# Shaping a minibinder for a gammaproteobacterial aminopeptidase

An arginine on one of the target's helices is the most distinctive residue of this site, offering both a long stem to pack against and a charged tip to pair with. The target is an aminopeptidase from Gammaproteobacteria, possibly just one domain of it, and the binder is a helical minibinder of 94 residues. Nothing here has been measured at the bench, so the structures and all effects on binding are a model's predictions.

Target sequence: MALKKDKQKVLGEVFDEARVRSFLNVPARPDVNQDYDILEKAYRGMKAENFETFVNFFKEEGRDLNAKNPAGQTFLQVISEHKLAADYIDILKSAGAKY

Starting binder: MSEISKKFVEFFKKILKAKKPKEIIEAYEEFKEDIKDLKDEEEIEELAELVRKAVFKIVDLAEKVEKKGGDVKLADLAFKVLLELYDIFDKKLN

The predicted pose of the binder on its target:
Amino acid sequence: MALKKDKQKVLGEVFDEARVRSFLNVPARPDVNQDYDILEKAYRGMKAENFETFVNFFKEEGRDLNAKNPAGQTFLQVISEHKLAADYIDILKSAGAKY
Amino acid sequence: MSEISKKFVEFFKKILKAKKPKEIIEAYEEFKEDIKDLKDEEEIEELAELVRKAVFKIVDLAEKVEKKGGDVKLADLAFKVLLELYDIFDKKLN
């Protein structure tokens, strides 16, 4: 993939689907539940449209949308007050995530 | 690109070149000082987009390092500081 170009996208290919899926394989931080850690990285590392695709992959693999951080919070609880999160919250709720 | 966004790019270059955790922490503290009085919503949103791209890049690098049996401690620290920036941005927007 060319770093400064998106002409591959113009050719009608599904943009970055394999790279979106690769987030499922990112090594977890040692003190965080793997499913929670991956959710946080995807949330911060993707635009909402790609995050929706990621959540579909996440569910296909049977991952836990309700995984908790060390403070005992679900990911929805953590991002519920984020000003920039509205689209991501909607995606998570539609996918069955709980507070 | 705004001047604060150029400072972020220089900060991220330091993360990519870092060989020790201290180098990442020092770069991060410097960048936090650069943004401490930032309140312009458009500049904050521009920065958030850059941080998103940076997180995406670090994900790729961490996966490659792990597949080769390497140590991902620097990538973990890079994730930590980038994710903390989002918390700072959300607080500034609220």
């Amino acid at each position: 993939m060319a770093l400064k170009k998106d002409k591959q996208k113009v050719l009608g290919e599904v943009f970055d689907e394999a790279r979106v899926r690769s987030f499922l394989n990112v090594p977890a931080r040692p003190d965080v539940n793997q499913d929670y850690d991956i959710l946080e990285k995807a949330y911060r590392g993707m635009k909402a449209e790609n995050f929706e695709t990621f959540v579909n992959f996440f569910k296909e693999e049977g991952r836990d949308l309700n995984a908790k951080n060390p403070a005992g919070q679900t990911f929805l609880q953590v991002i519920s007050e984020h000003k920039l999160a509205a689209d991501y919250i909607d995606i998570l709720k539609s996918a069955g995530a709980k507070y | 690109m705004s001047e604060i966004s150029k400072k972020f790019v220089e900060f991220f270059k330091k993360i990519l070149k870092a060989k020790k955790p201290k180098e990442i922490i020092e770069a991060y503290e410097e960048f936090k000082e650069d943004i401490k009085d930032l309140k312009d919503e458009e500049e904050i949103e521009e920065l958030a987009e850059l941080v998103r791209k940076a997180v995406f890049k670090i994900v790729d690098l961490a996966e490659k390092v792990e597949k080769k049996g390497g140590d991902v401690k620097l990538a973990d620290l890079a994730f930590k500081v980038l994710l903390e920036l989002y918390d700072i941005f959300d607080k500034k927007l609220n």

The starting binder meets the target mainly through helices 3 and 4. Helix 3 lies across target Phe23, Val26, Pro27 and the stretch from Gly45 to Lys47. Helix 4 surrounds that arginine, target Arg44, and continues toward target His82, Lys83 and Leu84. Each variant is compared with the parent sequence, meaning the best design up to that point.

## 1. Arg52His

Arg52His is a poorer predicted binder than the starting design, which remains the parent sequence. Binder Arg52, on helix 3, lies against target Gly45, Met46 and Lys47 and hydrogen bonds to the Met46 backbone. The shorter histidine may be unable to cover this stretch, though the model cannot place the variant reliably enough to confirm that.

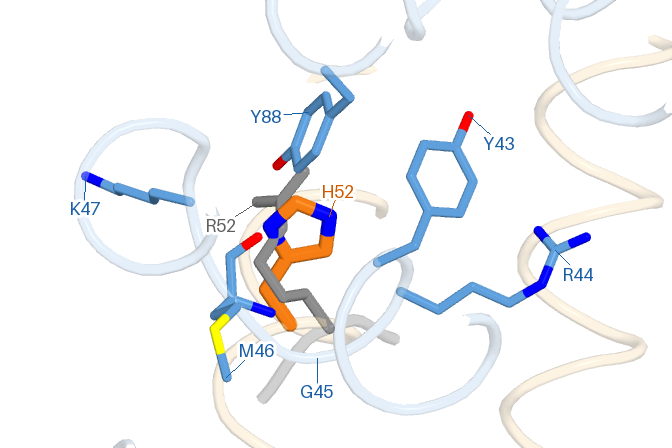
Arg52His, with the old side chain in gray, the new one in orange, and target residues including Gly45, Met46 and Lys47 in blue. These views use one predicted model apiece and draw its polar contacts as dashes; the text goes by what most predictions agree on, which may be fewer bonds.

## 2. Phe56Gln

Phe56Gln is predicted to bind more tightly, and it becomes the parent sequence. On binder helix 3, phenylalanine rests against target Arg19 and Phe23. Glutamine instead contacts target Phe15 and Gly45, and hydrogen bonds to Glu13 and the Gly45 backbone. Binder Asp60 also gains a salt bridge to target Arg19. The likely explanation is that an amide satisfies polar groups that a phenyl ring cannot.

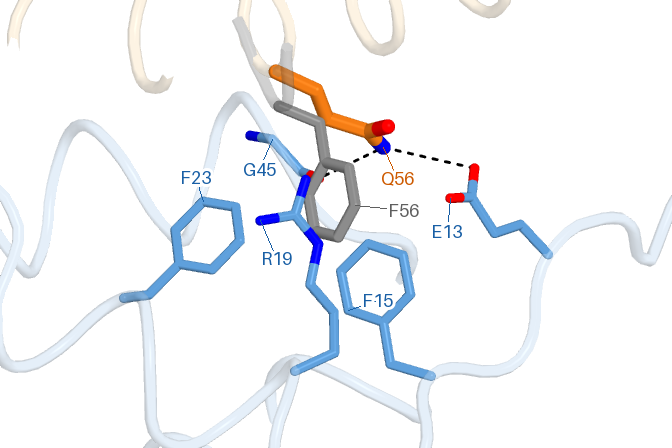
Phe56Gln among target Glu13, Phe15, Arg19, Phe23 and Gly45.

## 3. Gln56Tyr

By the model, Gln56Tyr is less likely to bind, so glutamine stays. No dependable complex emerges for this variant. Tyrosine can hydrogen bond, but its hydroxyl sits at the end of a rigid ring and probably cannot reproduce glutamine's bonds to target Glu13 and Gly45.

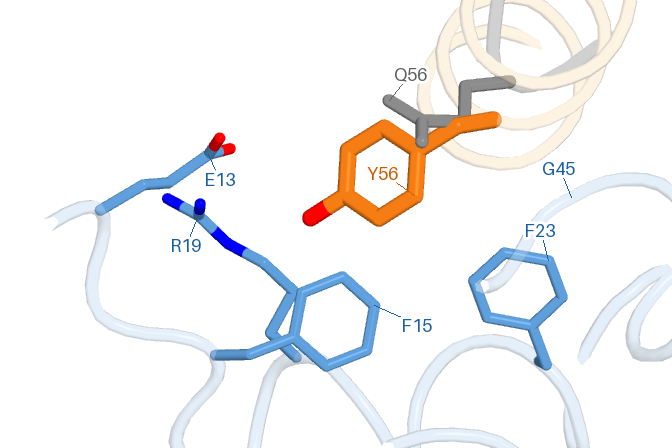
Gln56Tyr with target Glu13, Phe15, Arg19, Phe23 and Gly45.

## 4. Val55Ser

Val55Ser is far inferior by the score and is dropped. Binder Val55, on helix 3, sits against target Gly45, where the absence of a side chain lets a partner come close to the backbone. The serine variant has no trustworthy placement, but a smaller, polar residue would plausibly lose that snug nonpolar fit.

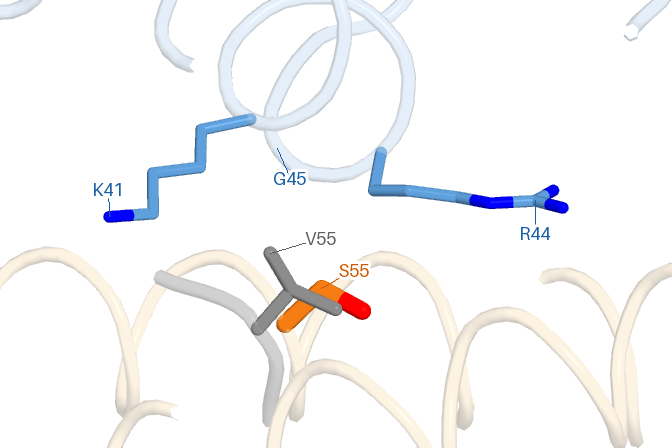
Val55Ser beside target Lys41, Arg44 and Gly45.

## 5. Arg52Asp/Phe79Gln

Arg52Asp/Phe79Gln is predicted to bind much more weakly, and neither mutation is kept. In the parent sequence, binder Arg52 lies along target Gly45 to Lys47 and now forms a salt bridge with target Glu13. Binder Phe79, on helix 4, leans on target Lys41.

Aspartate could repel Glu13, and glutamine offers less nonpolar surface to the lysine's stem. With both changed together and the binding geometry uncertain, the loss cannot be assigned to either.

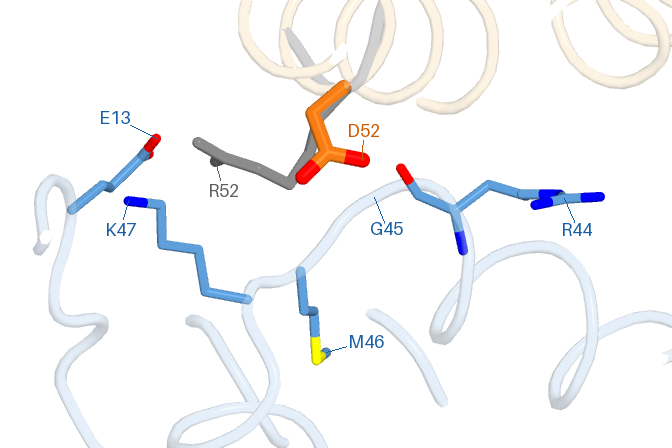
Arg52Asp, with the variant laid onto the earlier design's pose, near target Glu13 and Arg44 through Lys47.

## 6. Gln56Met

Gln56Met gives a much poorer predicted binder, and the parent sequence stands. Methionine is flexible and close to glutamine in size, but it lacks the amide that bonds to target Glu13 and Gly45. Although the model settles on no clear arrangement, the result suggests that well-placed polar groups matter more here than filling space.

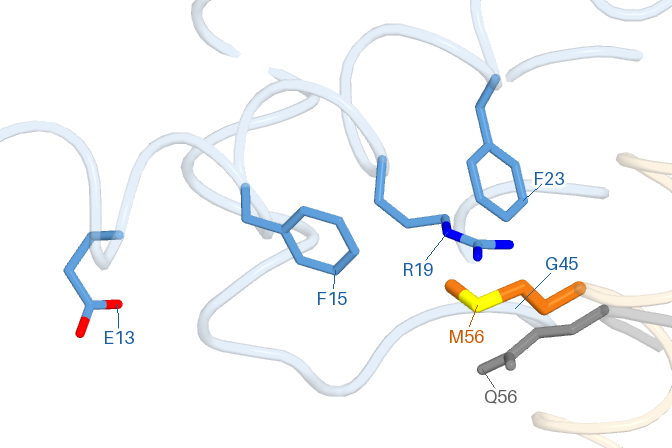
Gln56Met alongside target Glu13, Phe15, Arg19, Phe23 and Gly45.

## 7. Glu49Leu/Glu63Tyr

Glu49Leu/Glu63Tyr leaves predicted binding about the same and is not carried forward. Both positions are on binder helix 3. Leucine gives up Glu49's salt bridge to target Lys47 and finds no lasting contact. Glu63 only grazes target Pro27, and tyrosine likewise just brushes Asn25 and Pro27. Binder Arg52 also no longer sits near the like charge of Lys47, so small gains and losses may cancel.

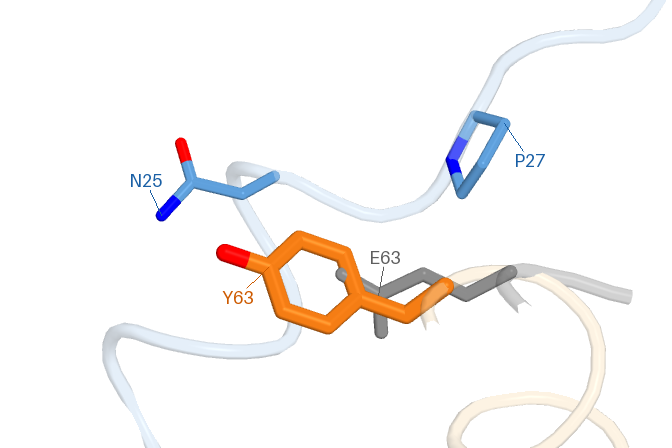
Glu63Tyr near target Asn25 and Pro27.

## 8. Val55Trp/Asp76Gln

With Val55Trp/Asp76Gln, the design is far less likely to bind, by the model, and the pair is discarded. In the parent sequence, binder Val55 touches target Gly45, while Asp76 on binder helix 4 contacts target Arg29. The variant cannot be positioned with confidence. Tryptophan may be too bulky for the close approach to Gly45, and removing a negative charge beside Arg29 may also hurt, but these effects are not separated.

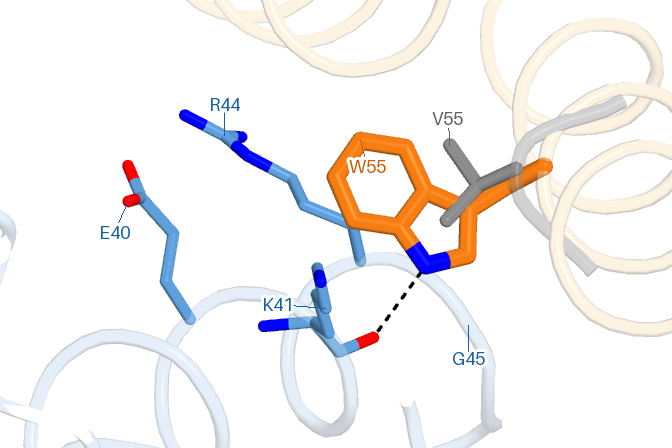
Val55Trp with target Glu40, Lys41, Arg44 and Gly45.

## 9. Arg52His

Arg52His, this time in the parent sequence carrying Gln56, is predicted to bind more weakly, so arginine is retained. Here the new contacts are visible: histidine lies against target Arg44, Gly45 and Met46 and hydrogen bonds to the Arg44 backbone. It loses arginine's salt bridge to target Glu13 and its contact with Lys47. The new hydrogen bond apparently does not make up for the lost reach and charge.

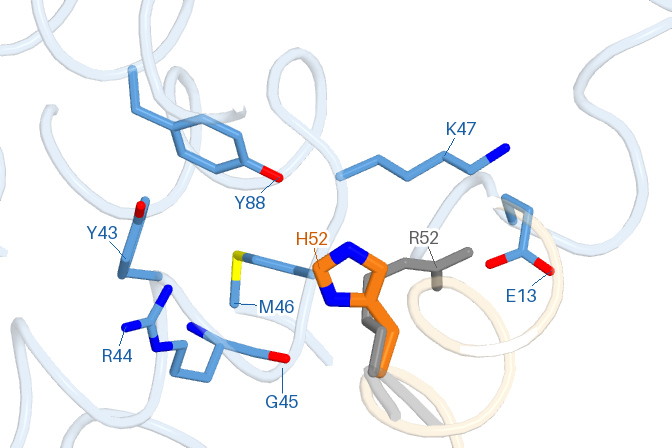
Arg52His amid target residues including Glu13, Arg44, Gly45, Met46 and Lys47.

## 10. Phe79Arg

By the score, Phe79Arg is far inferior, and it is set aside. The ring of binder Phe79 rests on target Lys41. Arginine would replace that nonpolar face with a positive charge next to the lysine. Repulsion is a reasonable guess, though there is no reliable structure of the variant to check it against.

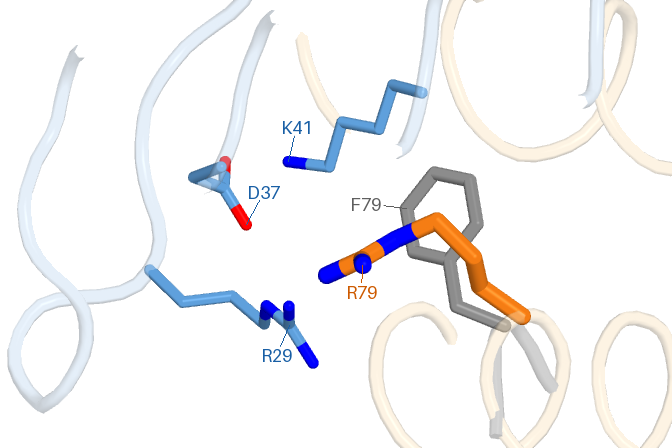
Phe79Arg, with the variant laid onto the earlier design's pose, near target Arg29, Asp37 and Lys41.

## 11. Arg52Met

Arg52Met is a far poorer predicted binder and is not kept. Methionine preserves much of the length that binder Arg52 lays along target Gly45 to Lys47, but it cannot form the salt bridge to target Glu13. Its own contacts are unresolved. Together with the histidine variants, this suggests that the position needs arginine's charged, hydrogen-bonding tip as well as its stem.

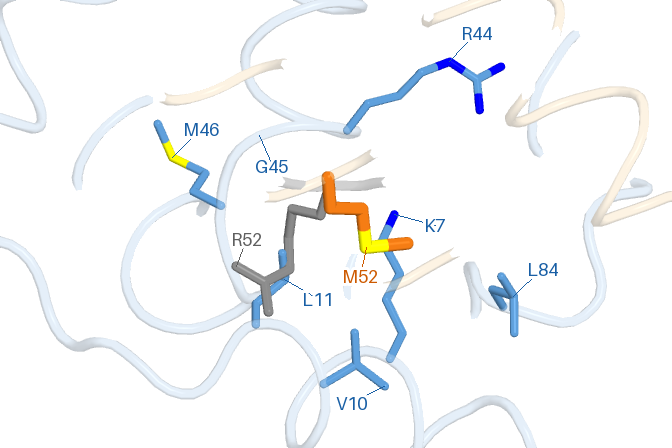
Arg52Met with target residues including Val10, Leu11, Arg44, Gly45 and Met46.

## 12. Phe79Val

The model rates Phe79Val less likely to bind, so phenylalanine remains. Valine is nonpolar but probably too short to cover target Lys41 as the ring does, and the variant finds no convincing binding mode. The penalty is milder than with arginine, which fits a position that values both nonpolar character and size.

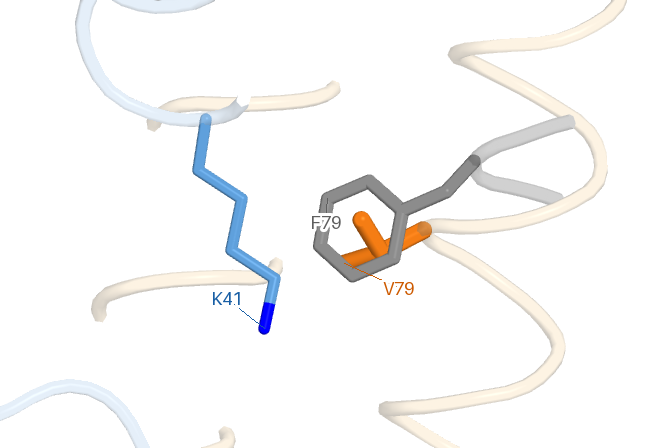
Phe79Val next to target Lys41.

## 13. Leu93Tyr

Leu93Tyr is about level by the score, and the parent sequence is unchanged. Near the end of binder helix 4, leucine nestles against target Lys83 and Leu84, whereas tyrosine only skims them. Elsewhere, binder Glu49 comes near the like charge of target Glu13, and binder Gln56 stops packing against target Gly45. These shifts carry no clear net cost, so this edge of the interface seems fairly tolerant.

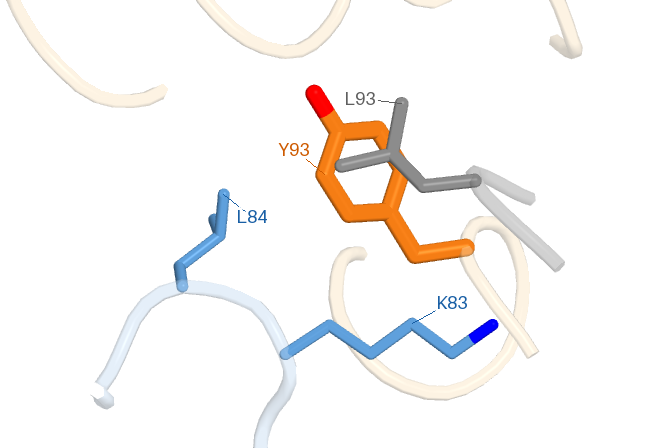
Leu93Tyr beside target Lys83 and Leu84.

## 14. Glu63Asn

Glu63Asn is a better predicted binder and becomes the parent sequence, with Gln56 retained. On binder helix 3, glutamate makes only glancing contact with target Pro27, while asparagine hydrogen bonds to the backbone of target Ser22. An amide can donate a hydrogen bond to a backbone carbonyl, which a charged carboxylate cannot, and this probably explains the gain. It comes even though binder Gln56 loses its packing against target Gly45.

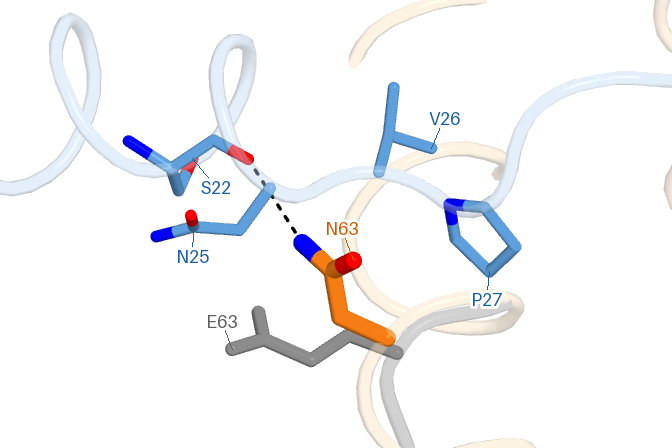
Glu63Asn, with the old binder laid onto the new pose, near target Ser22, Asn25, Val26 and Pro27.

## 15. Glu66Val/Tyr86Ala

Glu66Val/Tyr86Ala is predicted to bind much more tightly, and both mutations join the parent sequence. Position 66, on binder helix 3, contacts target Pro27 before and after, and valine is plausibly a better match for proline's nonpolar ring. On helix 4, alanine gives up tyrosine's hydrogen bond to the backbone of target Arg44 but still touches that residue.

Binder Asp90 gains a salt bridge to Arg44 and loses a hydrogen bond to the backbone of target Lys83. Binder Ala62 loses contact with Pro27, and binder Asp87 comes near the like charge of target Glu40. A smaller residue at 86 may let Arg44 settle against the binder's aspartates, but neither mutation is tested alone, so the credit belongs to the pair.

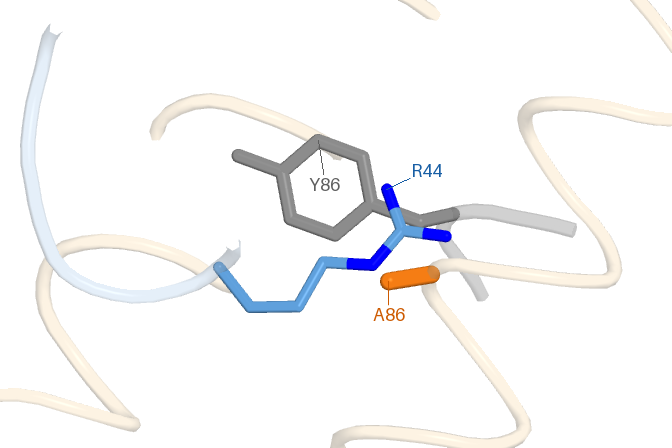
Tyr86Ala next to target Arg44.

## 16. Ala86Glu

Ala86Glu is much less likely to bind, by the model, and alanine stays. Glutamate keeps the contact with target Arg44 and adds a salt bridge to it, while binder Gln56 gains a hydrogen bond to target Arg19. These contacts do not explain the loss. One possibility is that another acid beside binder Asp87 and Asp90 crowds negative charge into a spot where shedding water is costly.

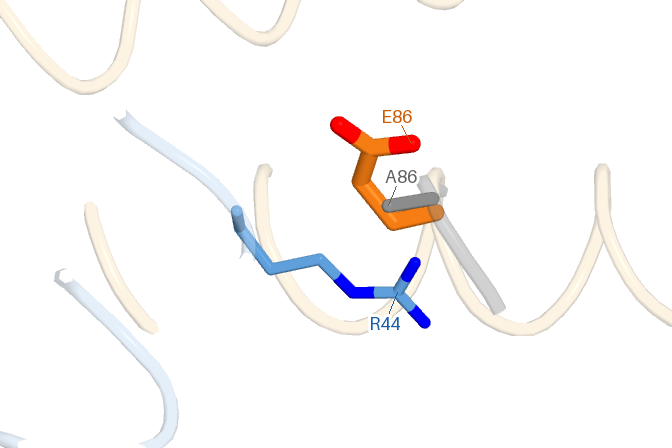
Ala86Glu beside target Arg44.

## 17. Lys13Ile

Lys13Ile makes no appreciable difference to predicted binding and is not adopted. This position is on binder helix 1, and neither side chain makes a persistent contact with the target, which is consistent with the neutral result.

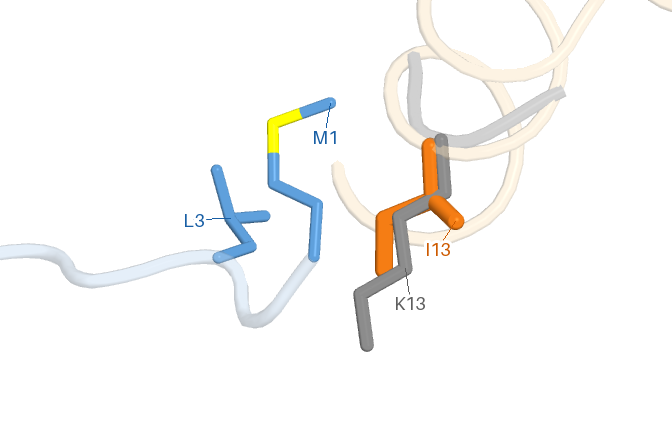
Lys13Ile with target Met1 and Leu3.

## What the predictions favor

The best design overall is variant 15, which carries Phe56Gln/Glu63Asn/Glu66Val/Tyr86Ala. It is a far better predicted binder than the start, and its interface is modelled with confidence.

Final binder: MSEISKKFVEFFKKILKAKKPKEIIEAYEEFKEDIKDLKDEEEIEELAELVRKAVQKIVDLANKVVKKGGDVKLADLAFKVLLELADIFDKKLN

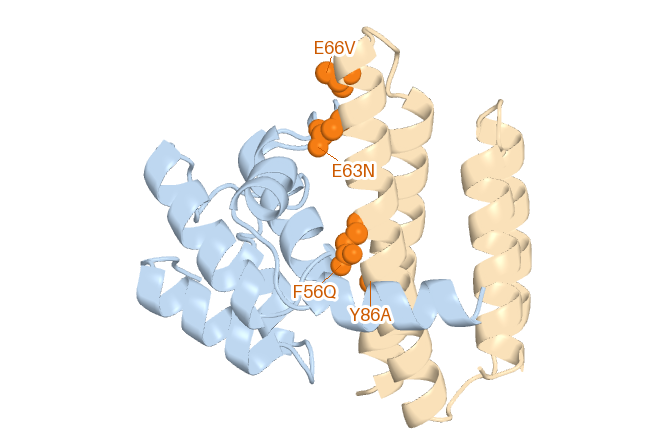
The whole final complex, with the target in pale blue, the binder in pale orange, and side chains that differ from the start as orange spheres.

On binder helix 3, the predictions favor arginine at 52 to reach target Glu13 and a compact nonpolar residue at 55 against target Gly45. They favor amides at 56 and 63, which bond to the target backbone at Gly45 and Ser22. Valine at 66, against target Pro27, is supported in combination with alanine at 86. Binder Lys53 and Asp60 pair with target Glu13 and Arg19, and binder Val59 covers target Phe23, though no variant tests these positions.

On helix 4, the predictions favor a large nonpolar ring at 79 over target Val26 and Lys41. In the best design, binder Leu83 and the small Ala86 lie against target Arg44, while binder Asp87 and Asp90 supply its salt bridges.

By the model, the changes to avoid are replacing binder Arg52, putting serine or possibly a bulky residue at 55, and trading the amide at 56 for a ring or methionine. A small or positively charged residue at 79 is also disfavored, as is glutamate at 86, even though it forms a salt bridge with the target.